Designing a minibinder against HigA

A glutamate flanked by other acidic side chains and an isoleucine marks the binding site on the target, the HTH-type transcriptional regulator and antitoxin HigA. All structures and binding outcomes here are computed, not measured.

Target: MSAKTKFGLKAKDRDSYLELIQLFPLASIKSEAHLAEAQRVIDELSARENLDDGEGMYLDALSDLIEVYEDLHHKIESASDADLLRHLMDSKGVTQADVHRGTGLPKSTISEVLAGKKPFSRKMIRELAQFFNVDVSILTVNL

Starting binder: MSIEERIEEAVDEVIDLRIKLEKSDELDRRKRYHFRFVFHMKKLKKLVEESGEDNPAVRAFLEIMEEKAPEFKEEIEEESQ

Co-folded model of the target and the binder:
């Protein structure tokens, strides 16, 4: 295997990654006490301004392990498509009629989304992102 | 995996993290999603530079997200008060 894998690290970044492994191993989180320690590690390292790629990879992986535990024990409600659309309209000062004119989406479709009766479609996401001049990630809730 | 496929995967990661950040109201989760968002944004930027190709949609995406990143950091810092 060549040294060029898409998930490999340069030597100095590898040293940072391995140092963090030695200090706080990446392992399944099985308790609230372990979760609290893991979050403290996140807080301490993420407060630094310039993390290298090894540190970033470690923290990204640790965050995944934390999320697995949290999803089993501490579910969080997601904002709806309706809430996101309403937020964008309020922040930009536009009405449903403005959205209709700017996107071509039927007024009934806009109304149904705001009422929580209809999720965003992929077509709607592209048109809304263009109209609001925002990234598509704001709008991609249930694709 | 091609550079284009790696870019698409990185875009998907950034989108997912942005959604999680927007949808979460618990401070520790928001801190982690924000950090990961910044990290994966930097990764995406490097991939786009490596490609050398003109990717206007991805460049527009990056510009929007880079403008928003400081705002997210400030929101989380205020929540920590």
């Amino acid at each position: 295997m060549s040294a060029k894998t898409k998930f490999g690290l340069k030597a100095k970044d590898r040293d940072s990654y391995l140092e963090l492994i030695q200090l706080f191993p990446l392992a399944s989180i099985k308790s609230e006490a372990h979760l609290a320690e893991a979050q403290r590690v996140i807080d301490e390292l993420s407060a630094r301004e310039n993390l290298d790629d090894g540190e970033g990879m470690y923290l990204d992986a640790l965050s995944d392990l934390i999320e697995v535990y949290e999803d089993l024990h501490h579910k969080i409600e997601s904002a709806s498509d309706a809430d996101l659309l309403r937020h964008l309209m309020d922040s930009k000062g536009v009405t449903q009629a403005d959205v209709h004119r700017g996107t071509g989406l039927p007024k009934s479709t806009i109304s149904e989304v705001l009422a929580g009766k209809k999720p965003f479609s992929r077509k709607m996401i592209r048109e809304l992102a263009q109209f609001f001049n925002v990234d598509v990630s704001i709008l991609t809730v249930n694709l | 995996m091609s550079i284009e496929e790696r870019i698409e995967e990185a875009v998907d990661e950034v989108i997912d993290l942005r959604i999680k950040l927007e949808k979460s109201d618990e401070l520790d989760r928001r801190k982690r999603y924000h950090f990961r968002f910044v990290f994966h944004m930097k990764k995406l930027k490097k991939l786009v530079e490596e490609s050398g190709e003109d990717n206007p949609a991805v460049r527009a995406f990056l510009e929007i997200m880079e403008e928003k990143a400081p705002e997210f950091k400030e929101e989380i810092e205020e929540e920590s008060q």

That glutamate is target E70, and the binder approaches it mainly with helix 2. Mutations are always in the binder. Each variant is made from and compared with the incumbent, the best design so far, and its mutations carry forward only if it takes over.

How does R18H+R32L+R36Y fare? R18, in helix 1, has no steady contact. In helix 2, R32 forms a salt bridge with target E70, and R36 with target D60, D64 and E67.

Prediction: It scores far below the start and cannot be placed reliably. Removing two positive charges from an acidic interface is a likely cause.

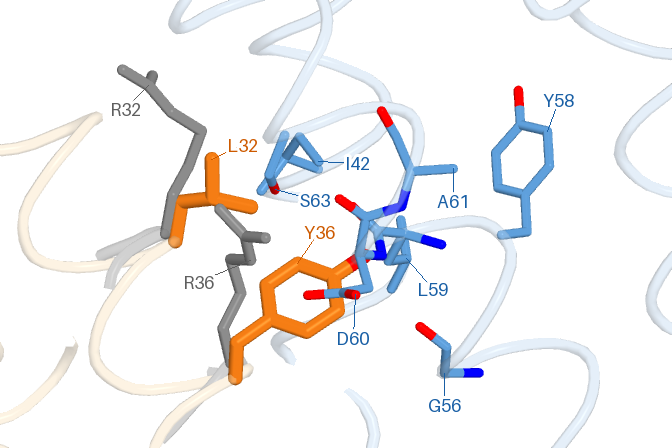
R32L and R36Y overlaid on the earlier pose near target I42, D60 and S63, with old side chains gray, new ones orange and target residues blue. The close-ups each come from a single predicted structure, whose polar contacts are dashed; the text counts only contacts that most of the models share.

What about F35V+F39Y+K42N, all in helix 2? F35 rests on target S46, L51, G56 and L59, and F39 on target G56, M57 and D60. K42 has no regular partner.

Prediction: Predicted affinity rises, and this becomes the incumbent. The binder shifts, separating K20 from target E67. V35 keeps target S46 and L59, N42 grazes target N50, and Y39 lies against target L51, D53 and G56. Its new hydrogen bond to D53 may help, though no mutation is isolated.

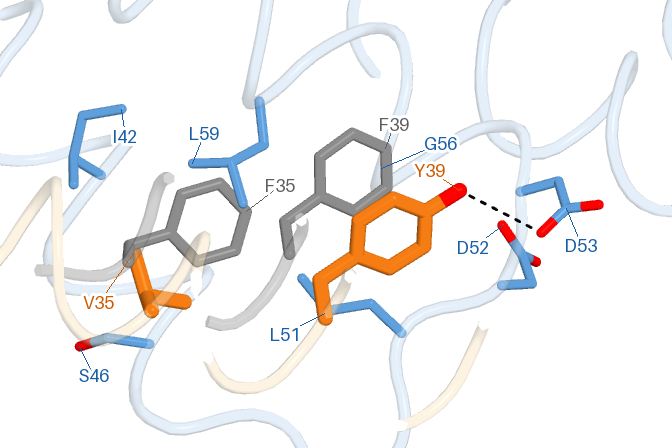
F39Y and F35V near target S46, L51, D53 and L59.

What follows from E26A+R29K+H40Q? Loop residue E26 sits near the like-charged target E70. In helix 2, R29 pairs with target E67, E70 and D71, and H40 hydrogen-bonds to target D60.

Prediction: The variant underperforms in silico. K29 and Q40 make only glancing contacts, losses that probably outweigh any repulsion A26 relieves.

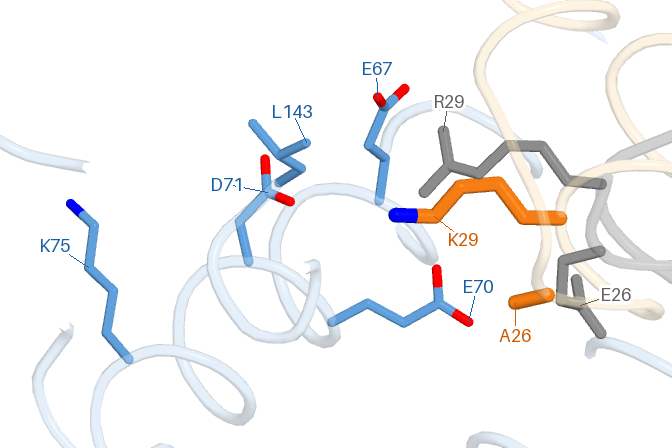
R29K and E26A near target E67, E70 and D71.

How does D28Y+Y33F+V35I compare? Along helix 2, D28 touches target Q39, Y33 hydrogen-bonds to target E67, and V35 meets target S46 and L59.

Prediction: Predicted affinity falls. All three keep their neighbors, but F33 lacks the hydroxyl for the hydrogen bond, a possible cause. The binder also moves, with R32 gaining target E67 and losing target S63.

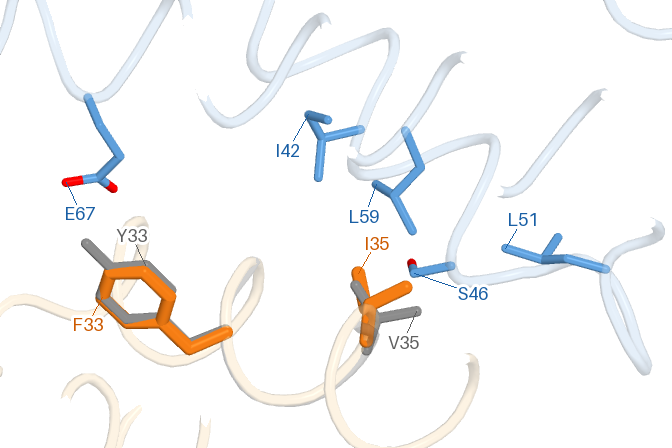
V35I and Y33F near target S46, L59 and E67, with the old binder overlaid on the new pose.

What does R32N do alone? Besides pairing with target E70, R32 hydrogen-bonds to target Q39 and lies across target I42, S63 and I66.

Prediction: The mutation is computed to be unfavorable. N32 keeps only the hydrogen bond, and D28 slips off target Q39. Short, neutral asparagine apparently cannot span this patch.

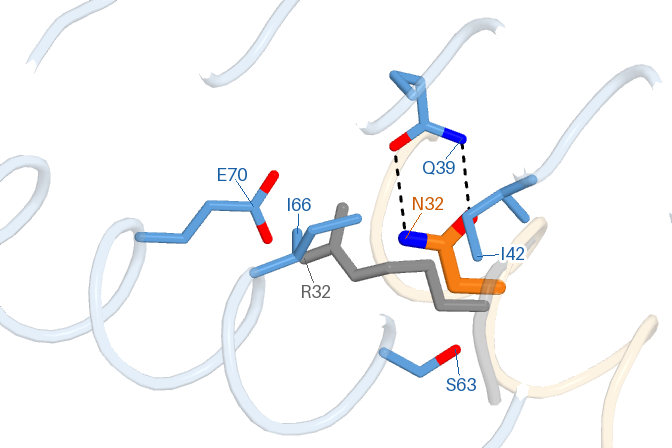
R32N near target Q39, I42, S63, I66 and E70.

Where does R29Q+K31L+Y39F land? R29 holds three target acids, K31 in helix 2 brushes target D43, and Y39 hydrogen-bonds to target D53.

Prediction: Predicted affinity decreases sharply, and no dependable pose emerges. Losing two positive charges and a hydroxyl plausibly leaves the target's acids short of partners.

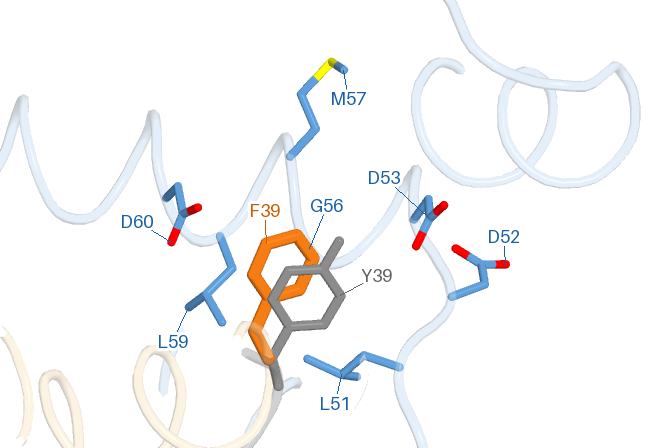
Y39F overlaid on the earlier pose near target L51, D53 and G56.

And D25E+D28K+R29K? Loop residue D25 has no steady contact, D28 leans on target Q39, and R29 bridges target E67, E70 and D71.

Prediction: It scores below the incumbent. E25 stays unengaged, K28 skims target Q39, and K29 scarcely reaches target E70. Both lysine variants at position 29 lose the salt bridges, suggesting that arginine's reach and forked tip matter beyond charge.

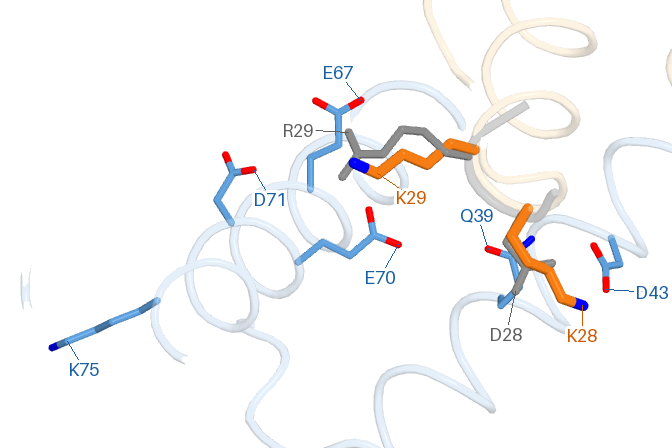
R29K and D28K near target Q39, E67, E70 and D71.

What comes of D25S+H40Y? D25 lacks a partner, while H40 hydrogen-bonds to target D60.

Prediction: The pair outperforms the incumbent in silico and is carried forward. Y40 both hydrogen-bonds to target D60 and presses against it. Since S25 makes no lasting contact, the larger ring is the likelier contributor.

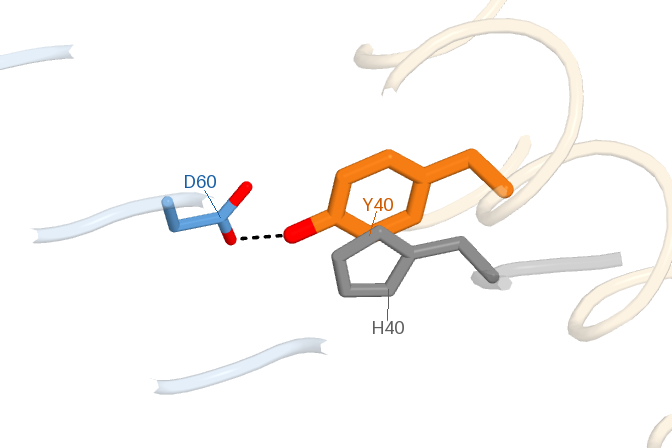
H40Y beside target D60.

How does R32N behave in this background? R32 still spans target Q39, I42, S63, I66 and E70.

Prediction: Predicted affinity falls steeply. N32 again retains just the bond to target Q39. As the pose shifts, Y39 gains target L59 but loses its hydrogen bond to target D53, while D28 and K31 lose their hold on target Q39 and D43. This wider disruption may explain the larger penalty.

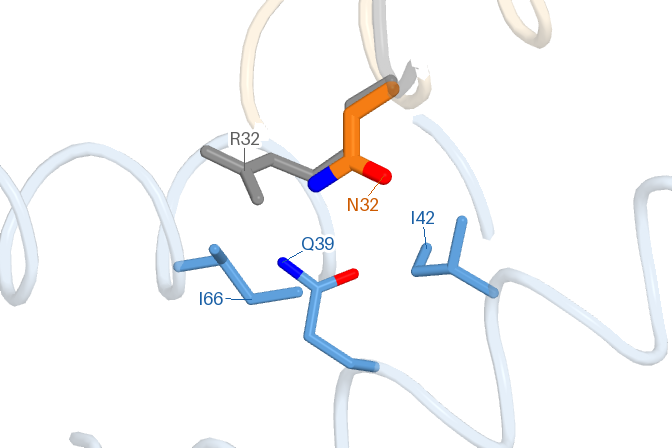
R32N near target Q39, I42 and I66, with the old binder overlaid on the new pose.

What is the effect of K23Y+D28V+R29L? K23, in helix 1, now has no steady contact, D28 touches target Q39, and R29 holds its three acids.

Prediction: The combination is computed to be strongly unfavorable. Y23 finds no partner, and V28 and L29 only graze the target. The displaced binder also loses contacts made by K31, R32 and Y33. Leucine's inability to form salt bridges probably contributes.

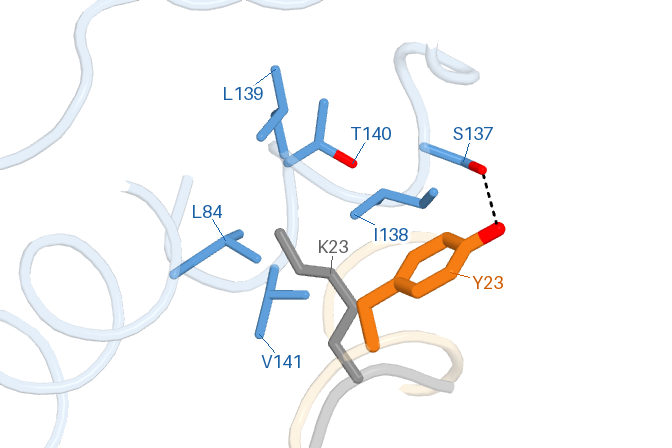
K23Y near target L84, T140 and V141.

What does R32L do by itself? R32 combines packing against target I42, S63 and I66 with polar bonds to target Q39 and E70.

Prediction: Predicted affinity decreases. L32 preserves that packing but neither polar bond, and a shift costs Y39 its hydrogen bond to target D53. Packing alone seems insufficient here.

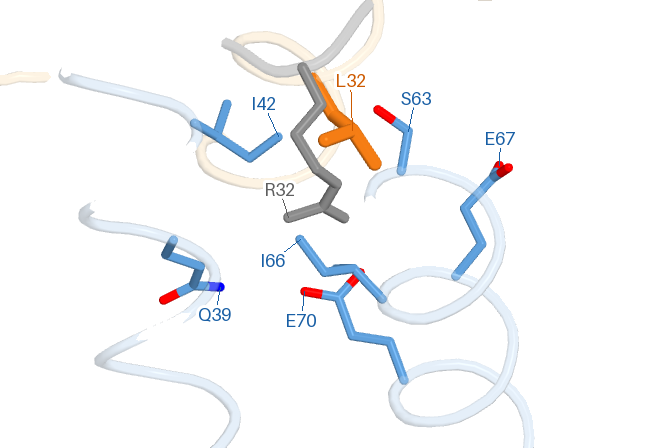
R32L near target Q39, I42, I66 and E70.

How does Y33W+Y39F turn out? The two tyrosines hydrogen-bond to target E67 and D53, respectively.

Prediction: In silico, it underperforms. W33 keeps its hydrogen bond, whereas F39 only rests against target L51, D53 and G56. The pose changes, breaking salt bridges from R29 to target E67 and from K31 to target D43. Either the missing hydroxyl or tryptophan's bulk could be responsible.

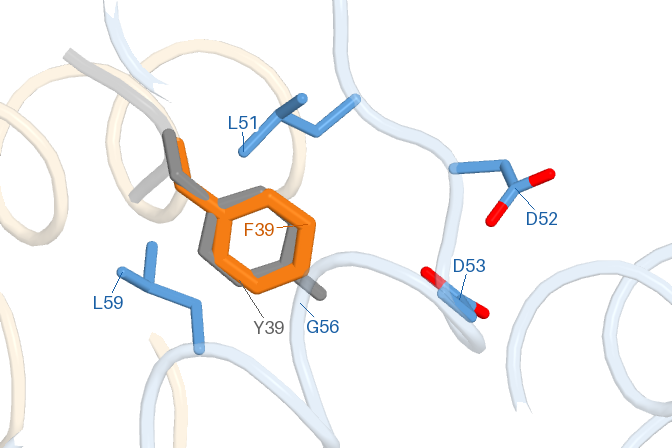
Y39F near target L51, D53 and G56.

What happens with K46R? K46, in helix 2, makes only faint contact with target L51.

Prediction: Predicted affinity increases, giving a new incumbent. R46 forms a salt bridge with target D53, probably helped by arginine's reach. In the adjusted pose, Y39 also settles against D53, and binder M1 meets target K6.

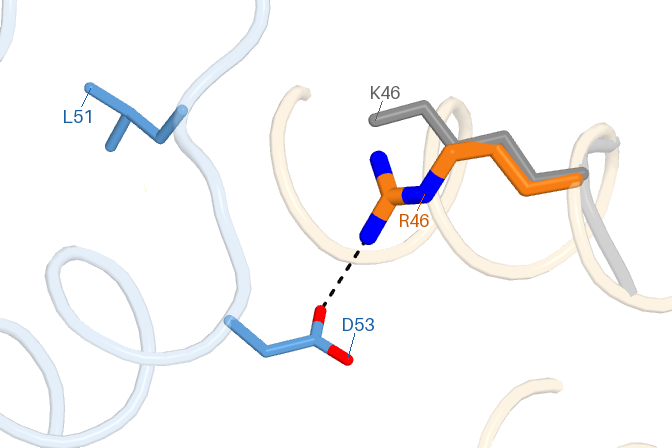
K46R near target L51 and D53, with the old binder overlaid on the new pose.

What about S24M+Y39H+E79V? Loop residue S24 is unengaged, Y39 contacts target L51, D53 and G56, and E79 in helix 3 brushes target R122.

Prediction: It scores far below the incumbent, and its placement is uncertain. Histidine may be too short to stand in for tyrosine, but no reliable contacts confirm this.

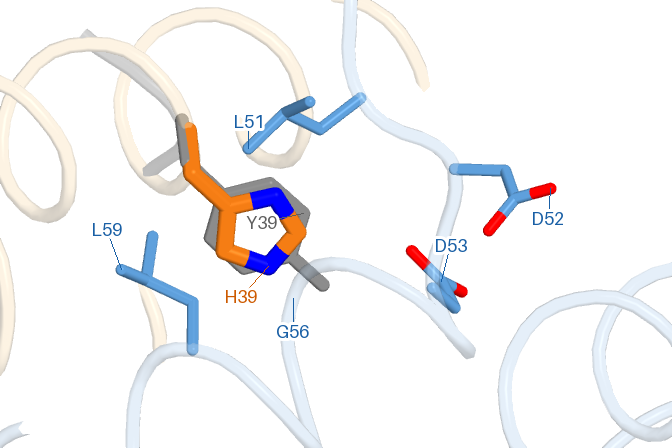
Y39H overlaid on the earlier pose near target L51, D53 and G56.

Where does R18Y+V35L+E79M stand? R18 has no regular partner, V35 touches target S46 and L59, and E79 skims target R122.

Prediction: It scores above the incumbent and replaces it. L35 adds target L45 and L51 to valine's contacts, while M1 leaves target K6 as the binder shifts. Neither Y18 nor M79 makes steady contact, so fuller hydrophobic packing at position 35 is the likeliest explanation.

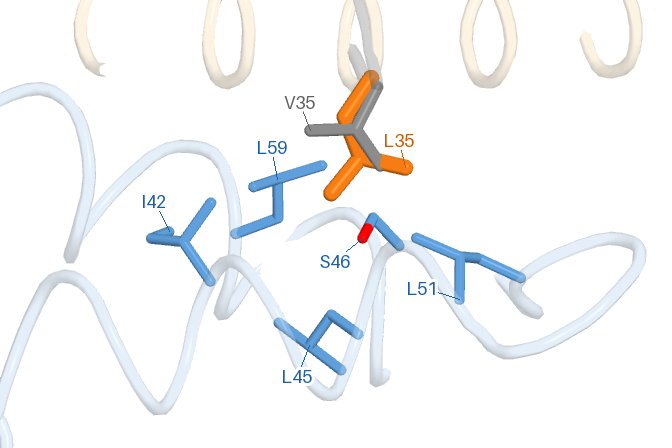
V35L near target L45, S46, L51 and L59.

How does D28T+R32F fare? D28 touches target Q39 near the like-charged target D43, and R32 bonds to target Q39 and E70.

Prediction: Predicted affinity falls sharply. T28 gains a hydrogen bond to target Q39, and F32 covers target I42, S63 and I66. As with leucine, the loss of arginine's polar bonds is the probable cost.

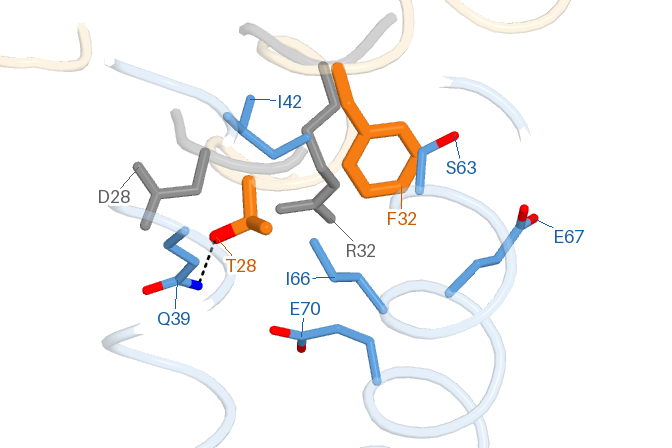
R32F and D28T near target Q39, I42, I66 and E70.

The best design overall carries R18Y+D25S+F35L+F39Y+H40Y+K42N+K46R+E79M. It scores far above the start, with a confidently predicted interface.

Final binder: MSIEERIEEAVDEVIDLYIKLEKSSELDRRKRYHLRFVYYMNKLKRLVEESGEDNPAVRAFLEIMEEKAPEFKEEIEEMSQ

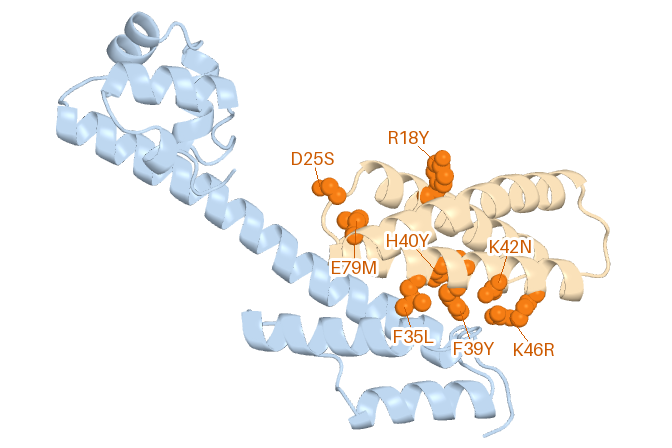
The final complex, with the target pale blue, the binder pale orange and side chains that differ from the start as orange spheres.

The predictions favor a helix 2 that meets HigA's acids with arginines: R29 at target E67, E70 and D71, R32 at target E70, R36 at target D60 and D64, and R46 at target D53. Single mutations support R32 and R46, while the other preferences are inferred from contacts and combined mutations. Tyrosines at 33, 39 and 40 supply hydrogen bonds to target E67, D53 and D60, respectively, and leucine at 35 suits the hydrophobic patch of target L45, L51 and L59. K31 and N42 add polar links to target D43 and N50.

The predictions disfavor short or purely hydrophobic side chains at 32, as well as combinations that remove the hydroxyl at 33 or 39 or replace R29, even with lysine.